A nanobody against SdhE

The target is the FAD assembly factor SdhE from Acetobacteraceae.

Target sequence: MPPVTIPDEAPGDAETLPPRQRRMLFRALHRGTKECDLMLGGFVRRNIADFSGPELAELERILEMPDVDLTDWLSGRRPVPEEARGPLLDRIISAAGEPGSGMPDEIR

Starting nanobody, numbered sequentially along the chain: EVQLVESGGGLVQAGGSLRLSCVASGIILSEVLVAWYRQPPGNERDWVATIEGERINYADSVKGRFTVSRDNAKNTLYLQMNSLEPEDTATYYCWDYLSDIWGQGTLVTVSS

This is the structural model for those sequences.
Amino acid sequence: MPPVTIPDEAPGDAETLPPRQRRMLFRALHRGTKECDLMLGGFVRRNIADFSGPELAELERILEMPDVDLTDWLSGRRPVPEEARGPLLDRIISAAGEPGSGMPDEIR
Amino acid sequence: EVQLVESGGGLVQAGGSLRLSCVASGIILSEVLVAWYRQPPGNERDWVATIEGERINYADSVKGRFTVSRDNAKNTLYLQMNSLEPEDTATYYCWDYLSDIWGQGTLVTVSS
Repeated sequence: MPPVTIPDEAPGDAETLPPRQRRMLFRALHRGTKECDLMLGGFVRRNIADFSGPELAELERILEMPDVDLTDWLSGRRPVPEEARGPLLDRIISAAGEPGSGMPDEIR
Repeated sequence: EVQLVESGGGLVQAGGSLRLSCVASGIILSEVLVAWYRQPPGNERDWVATIEGERINYADSVKGRFTVSRDNAKNTLYLQMNSLEPEDTATYYCWDYLSDIWGQGTLVTVSS
């Protein structure tokens, strides 16, 4: 196998995680839109090592959600429906609204 | 043993199309996370697209031009590349997340 860099942009972070969390981080970082990758992927990268079991379970549900919905919710363009709400999603949305999140000005 | 074999690369003019194949053995593609990556000459590998089950995600740079599909009966992943640009020139790889196995790659050259 030819020598290649690890697919993640921050390979050291991924190397310390158990396989389940590594896959979840990969999925969070590779949604394909800059907004979602920055808001969701960035949050997960910063926090996944400290997630509790319930937070990991909620993250699994969040990762199954459509990218259009996640992007709209995280950017504030549409309200989060009650059936999608949860403590982790609320934290991610709150973090996405903070200055310096990397979101374009128009998204706010 | 997991094996991934890419094919379908070649020389194509800008605006043209190619379809790449990735034949898998040792895994069942419908049950795993598999991705297409590409490595432009002299550069690092870039993520192109991921498929897991029915969910497909594309990098912004290829969205609308590239399409991933899977033939479960042949255990083969496809990358249909349309409206090719010189910037798409790269060796294209398929990659199995769980095993961390890469194919040997197939070279795509897009001339202006």

All structures and outcomes here are computed predictions, unverified by experiment.

The first candidate changes the binder's CDR2 residue Asn57 to Arg, a predicted non-event for binding. Asn57 hydrogen bonds to target Asp67 and the backbone of target Arg31. Arginine forms a salt bridge with Asp67 but brings its positive charge near Arg31, and the two effects may cancel. The starting design remains the baseline.

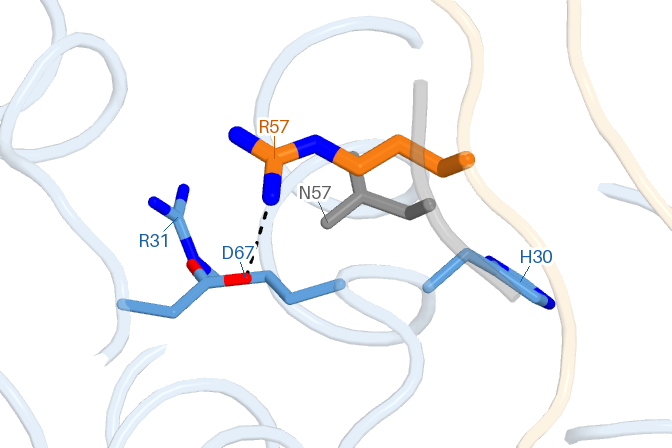
Asn57 to Arg near target His30, Arg31 and Asp67, with the old side chain gray, the new one orange and target residues blue. These views use one predicted model apiece and draw its polar contacts as dashes; the discussion ignores those that don't recur across predictions.

Leu33 to Gln, in CDR1, leaves the binder's predicted hold on the target looser. Leucine rests against target Phe26, while the glutamine variant has no reliable pose. A polar amide is probably a poor partner for that ring.

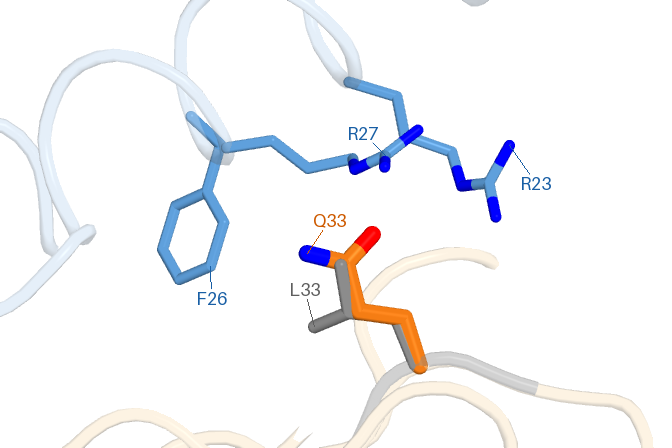
Leu33 to Gln, overlaid on the baseline pose, near target Arg23, Phe26 and Arg27.

With Val34 to Met, Arg55 to Ser and Asn57 to Tyr, modelled association is disfavored relative to the baseline. Val34 has no lasting target contact, but CDR2's Arg55 pairs with target Glu64, and Asn57 supplies hydrogen bonds. The new pose is uncertain, and the three effects cannot be separated.

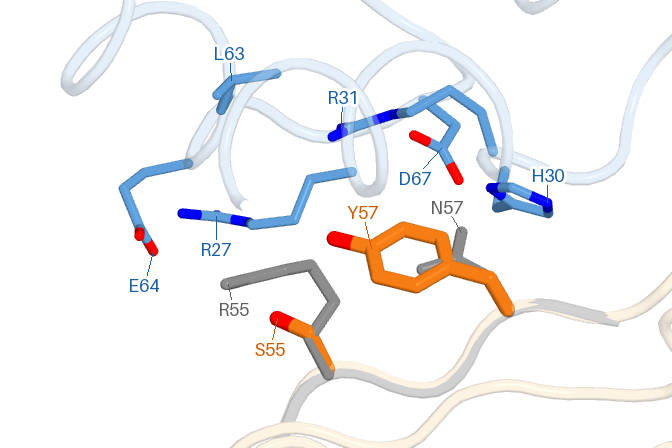
Arg55 to Ser and Asn57 to Tyr, overlaid on the baseline pose, near target Arg27, Arg31, Glu64 and Asp67.

Combining Leu33 to Ile, Tyr58 to Ser and Tyr97 to Ile sends predicted binding downward. CDR2's Tyr58 only grazes the target, whereas CDR3's Tyr97 lies against target Arg23 and Phe26 and hydrogen bonds to the Arg23 backbone. Reshaping two of Phe26's partners at once may explain why no dependable pose emerges.

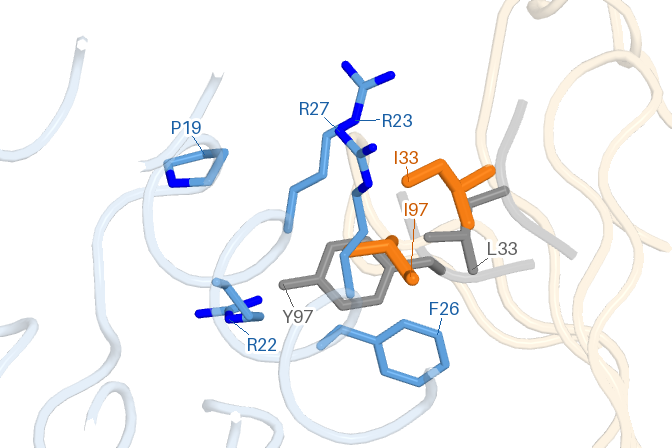
Leu33 to Ile and Tyr97 to Ile near target Arg23, Phe26 and Arg27.

In this model, Tyr97 to Arg appears to make the binder worse at binding, with no clear placement on the target. It replaces a packed ring with a positive charge near target Arg22 and Arg23, so repulsion is a plausible cause.

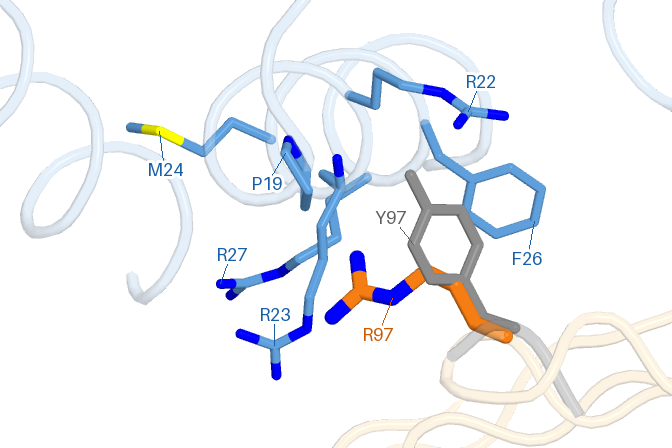
Tyr97 to Arg, overlaid on the baseline pose, near target Arg22, Arg23 and Phe26.

I read Leu33 to Val as a predicted loss for binding. Valine is still hydrophobic, but it is shorter and branches nearer the backbone, so it may not reach target Phe26 as leucine does. The pose is too uncertain to confirm this.

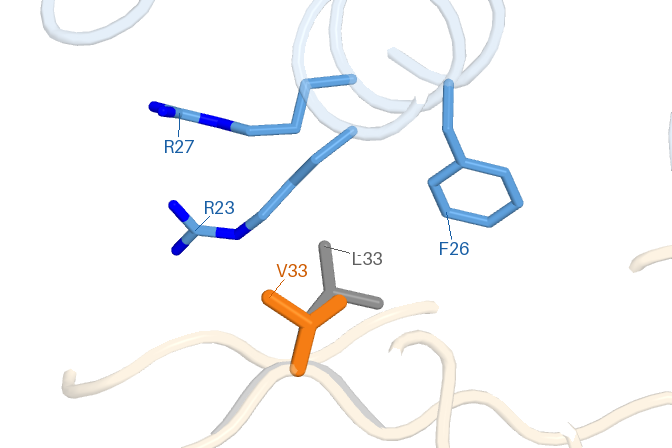
Leu33 to Val, overlaid on the baseline pose, near target Arg23, Phe26 and Arg27.

Leu33 to Asp loosens the computed hold and leaves the pose unresolved. An acid might seem suited to the nearby target arginines, but hydrophobic contact with Phe26 seems to matter more at this position.

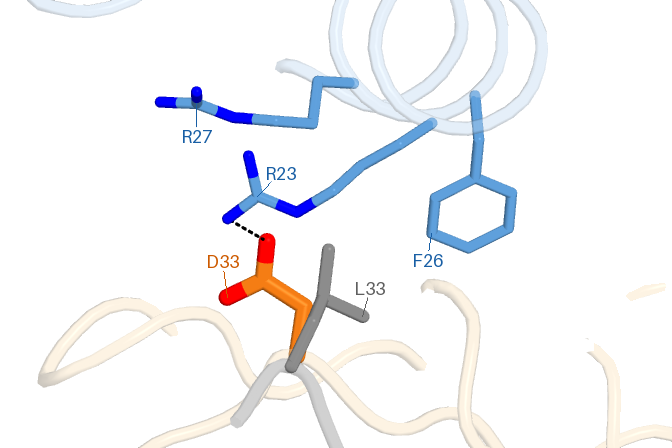
Leu33 to Asp near target Arg23, Phe26 and Arg27.

For the binder carrying Glu52 to His, Tyr97 to Leu and Asp100 to Ser, predicted association is less favorable than the baseline's. CDR2's Glu52 forms salt bridges with target Arg23 and Arg27, while CDR3's Asp100 has no regular partner. Losing the acid at 52, the ring at 97 or both could account for the unsettled pose.

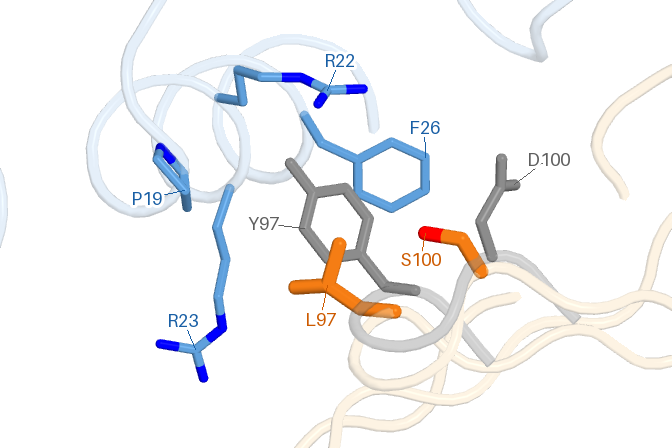
Tyr97 to Leu and Asp100 to Ser, overlaid on the baseline pose, near target Arg22, Arg23 and Phe26.

For Glu52 to Asn alone, the predicted direction of binding is downward, with no trustworthy pose. A neutral amide can hydrogen bond but cannot form salt bridges with target Arg23 and Arg27, which suggests that the charge itself matters.

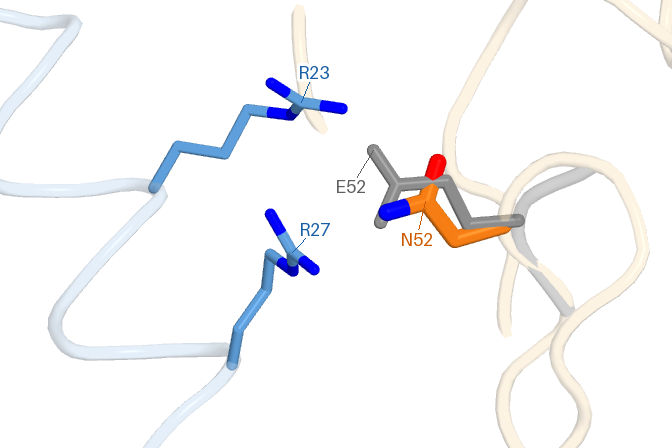
Glu52 to Asn, overlaid on the baseline pose, near target Arg23 and Arg27.

Asn57 to Phe with Tyr97 to Lys appears to leave a poorer binder, which the model cannot place reliably. Phenylalanine cannot keep the hydrogen bond to target Asp67, and lysine puts positive charge near target Arg23. Either could be responsible.

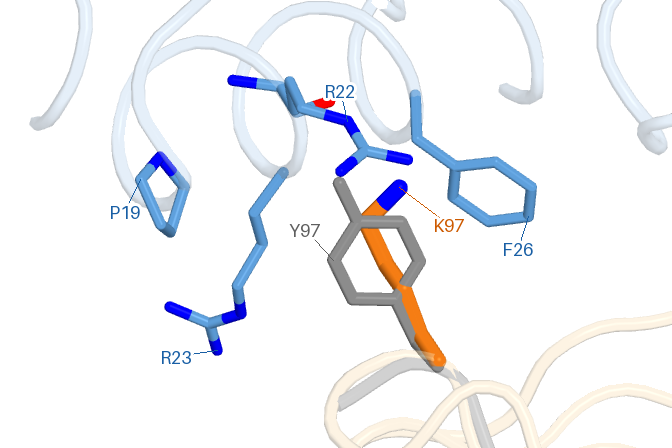
Tyr97 to Lys, overlaid on the baseline pose, near target Arg22, Arg23 and Phe26.

Thr50 to Ile, Ala59 to Tyr and Tyr97 to Gln together make little difference to predicted binding. In CDR2, Ile50 packs against target Phe26 and His30, where threonine only brushed Phe26, and position 59 stays marginal. Gln97 merely skims target Arg22 and Arg23. The pose shifts, Glu52 settles against Arg23, and framework Asp60 and Lys63 lose hydrogen bonds to the target backbone. Gains may offset losses, and the baseline stands.

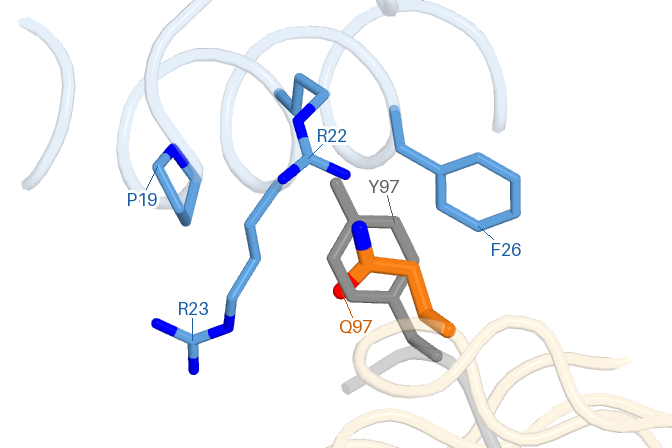
Tyr97 to Gln near target Arg22, Arg23 and Phe26.

Glu52 to Asp with Tyr58 to Arg tightens the predicted hold. The shorter acid keeps both salt bridges to target Arg23 and Arg27, and Arg58 only grazes target Gly32. The binder's Asp60 and Lys63 lose their hydrogen bonds to the backbone of target Lys34 and Gly32, respectively. These contacts do not explain the gain, and neither substitution can claim it alone. This candidate becomes the baseline.

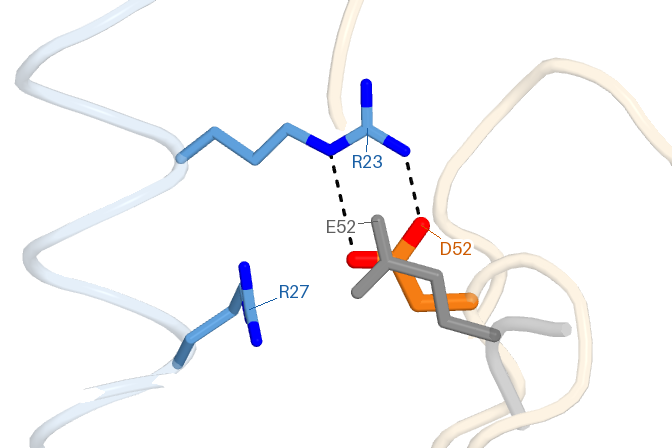
Glu52 to Asp near target Arg23 and Arg27.

With Glu31 to Gln, Leu33 to Trp and Asp52 to Tyr, modelled association is strongly disfavored. CDR1's Glu31 has no steady contact here, but the other substitutions remove the acid facing target Arg23 and Arg27 and may crowd Phe26. No credible pose remains.

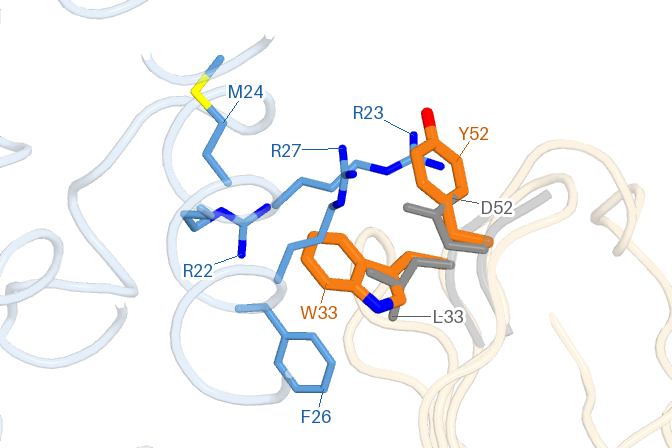
Leu33 to Trp and Asp52 to Tyr, overlaid on the baseline pose, near target Arg23, Phe26 and Arg27.

Arg55 to Ser, now on its own, moves predicted binding upward. Arginine forms a salt bridge with target Glu64 but sits close to target Arg27. Serine hydrogen bonds to Glu64 instead, probably relieving that repulsion. The binder's Asp52 now packs against Arg27 and its Trp95 against target Ile6, although Asn57 and Tyr97 lose hydrogen bonds to the backbone of target Arg31 and Arg23. Ser55 joins the baseline, a reminder that a substitution from a losing combination can help in another setting.

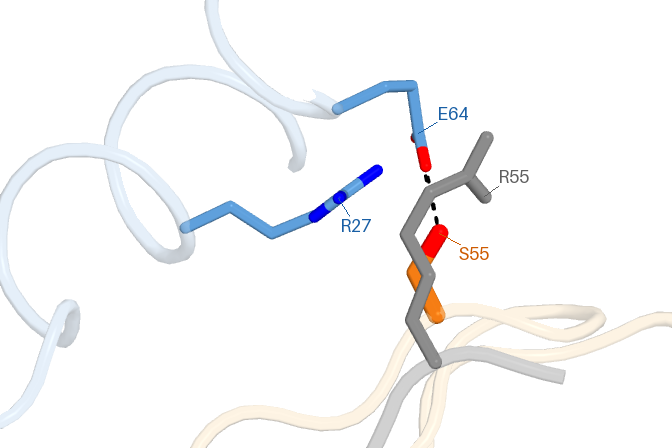
Arg55 to Ser near target Arg27 and Glu64.

In this model, Arg58 to Tyr, Tyr97 to His and Leu98 to Gly appear to improve binding. Histidine keeps what Tyr97 has in this baseline: a hydrogen bond to the backbone of target Arg22 and packing against Arg22, Arg23 and Phe26. The restored Tyr58 stays peripheral, and CDR3 position 98 has no steady contact either way. The binder's Thr50 gains packing against Phe26, which may help, but no single substitution can be credited. All three carry forward.

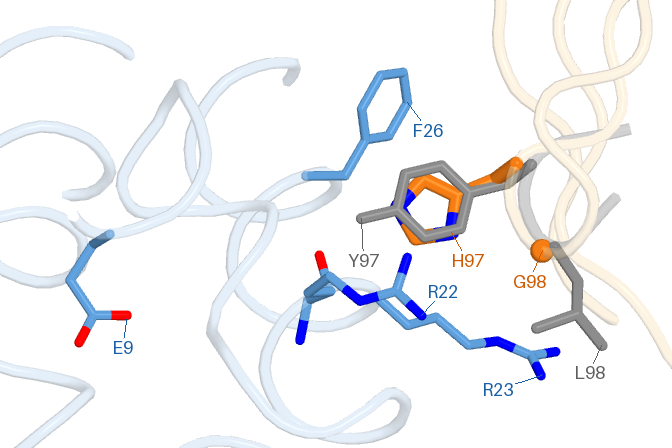
Tyr97 to His and Leu98 to Gly near target Glu9, Arg22, Arg23 and Phe26.

Asn57 to Tyr with Asp100 to Asn is a large predicted loss, without a dependable pose. Asn57 hydrogen bonds to target Asp67, while Asp100 makes no lasting contact. A poorly fitting ring at 57 is the likelier cause, though it is never tested alone.

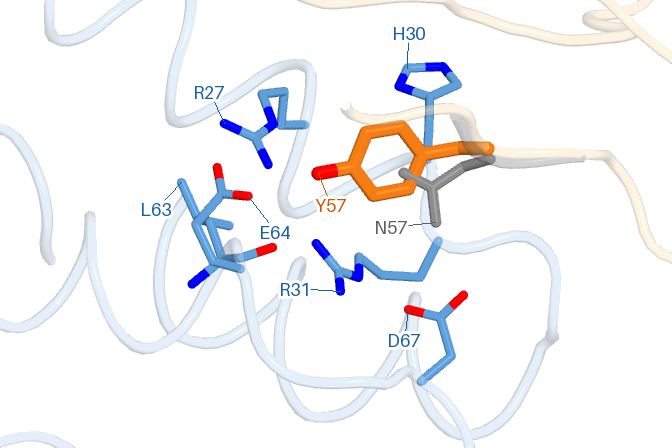
Asn57 to Tyr, overlaid on the baseline pose, near target His30, Arg31 and Asp67.

Ser55 to Gly leaves the predicted hold about as it was. Serine's hydrogen bonds to target Arg27 and Glu64 disappear, while the binder's Asn57 picks one up to Arg27. Being small and uncharged may matter more here than the hydroxyl does. The baseline keeps serine.

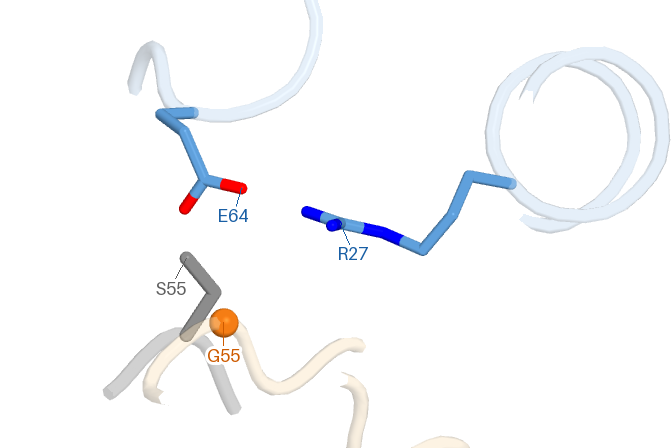
Ser55 to Gly near target Arg27 and Glu64.

For the binder carrying Asp52 to Trp and Ser55 to Glu, computed association falls far below the baseline and the pose is undefined. Tryptophan cannot maintain the salt bridges to target Arg23 and Arg27, and glutamate may repel target Glu64, which serine hydrogen bonds to.

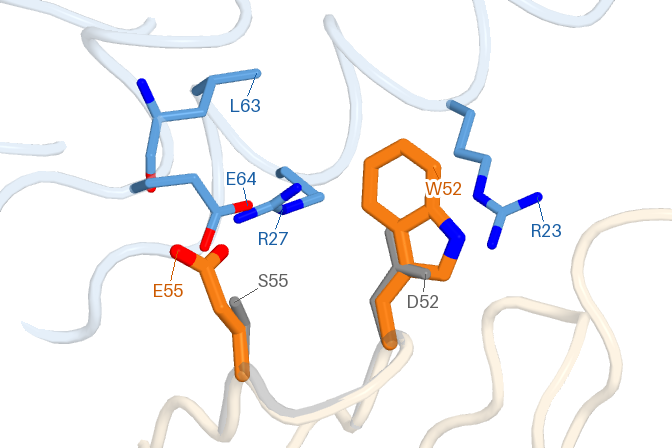
Asp52 to Trp and Ser55 to Glu, overlaid on the baseline pose, near target Arg23, Arg27 and Glu64.

Leu33 to Pro, Ser55 to Arg and Tyr58 to Lys send predicted binding sharply downward, with no reliable pose. Leu33 packs against target Arg23, Phe26 and Arg27 in this baseline, and proline may lose that fit and distort CDR1. Arg55 returns positive charge beside Arg27, and Lys58 may add more near target Arg31. Their shares cannot be separated.

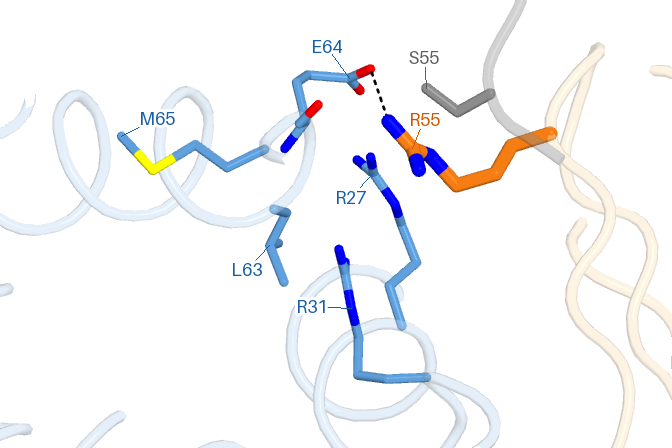
Ser55 to Arg near target Arg27, Arg31 and Glu64.

The best design carries Glu52 to Asp, Arg55 to Ser, Tyr97 to His and Leu98 to Gly. It has a confidently modelled interface and is predicted to bind far better than the start.

Final sequence: EVQLVESGGGLVQAGGSLRLSCVASGIILSEVLVAWYRQPPGNERDWVATIDGESINYADSVKGRFTVSRDNAKNTLYLQMNSLEPEDTATYYCWDHGSDIWGQGTLVTVSS

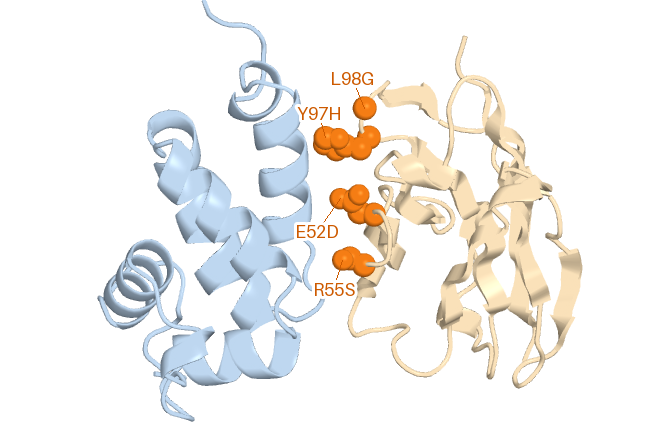
The final complex, target pale blue and binder pale orange, with side chains that differ from the start as orange spheres.

The predictions favor a binder that surrounds target Phe26 and complements the arginines beside it. Binder Leu33, Thr50, Trp95 and His97 pack against that ring, with leucine preferred at 33 over the shorter, polar and acidic alternatives. Position 52 wants an acid for target Arg23 and Arg27. Position 55, near both Arg27 and Glu64, favors a small neutral residue, and 57 suits a hydrogen bond donor for target Asp67. At 97, histidine or tyrosine provides packing and a hydrogen bond to the target backbone, though glutamine is tolerated in one combination. Framework Trp47 and Asp60 hold the target loop from His30 to Thr33, and are never varied. The predictions argue against removing the charge at 52, placing positive charge at 55 or 97 and, less certainly, putting aromatic rings at 57.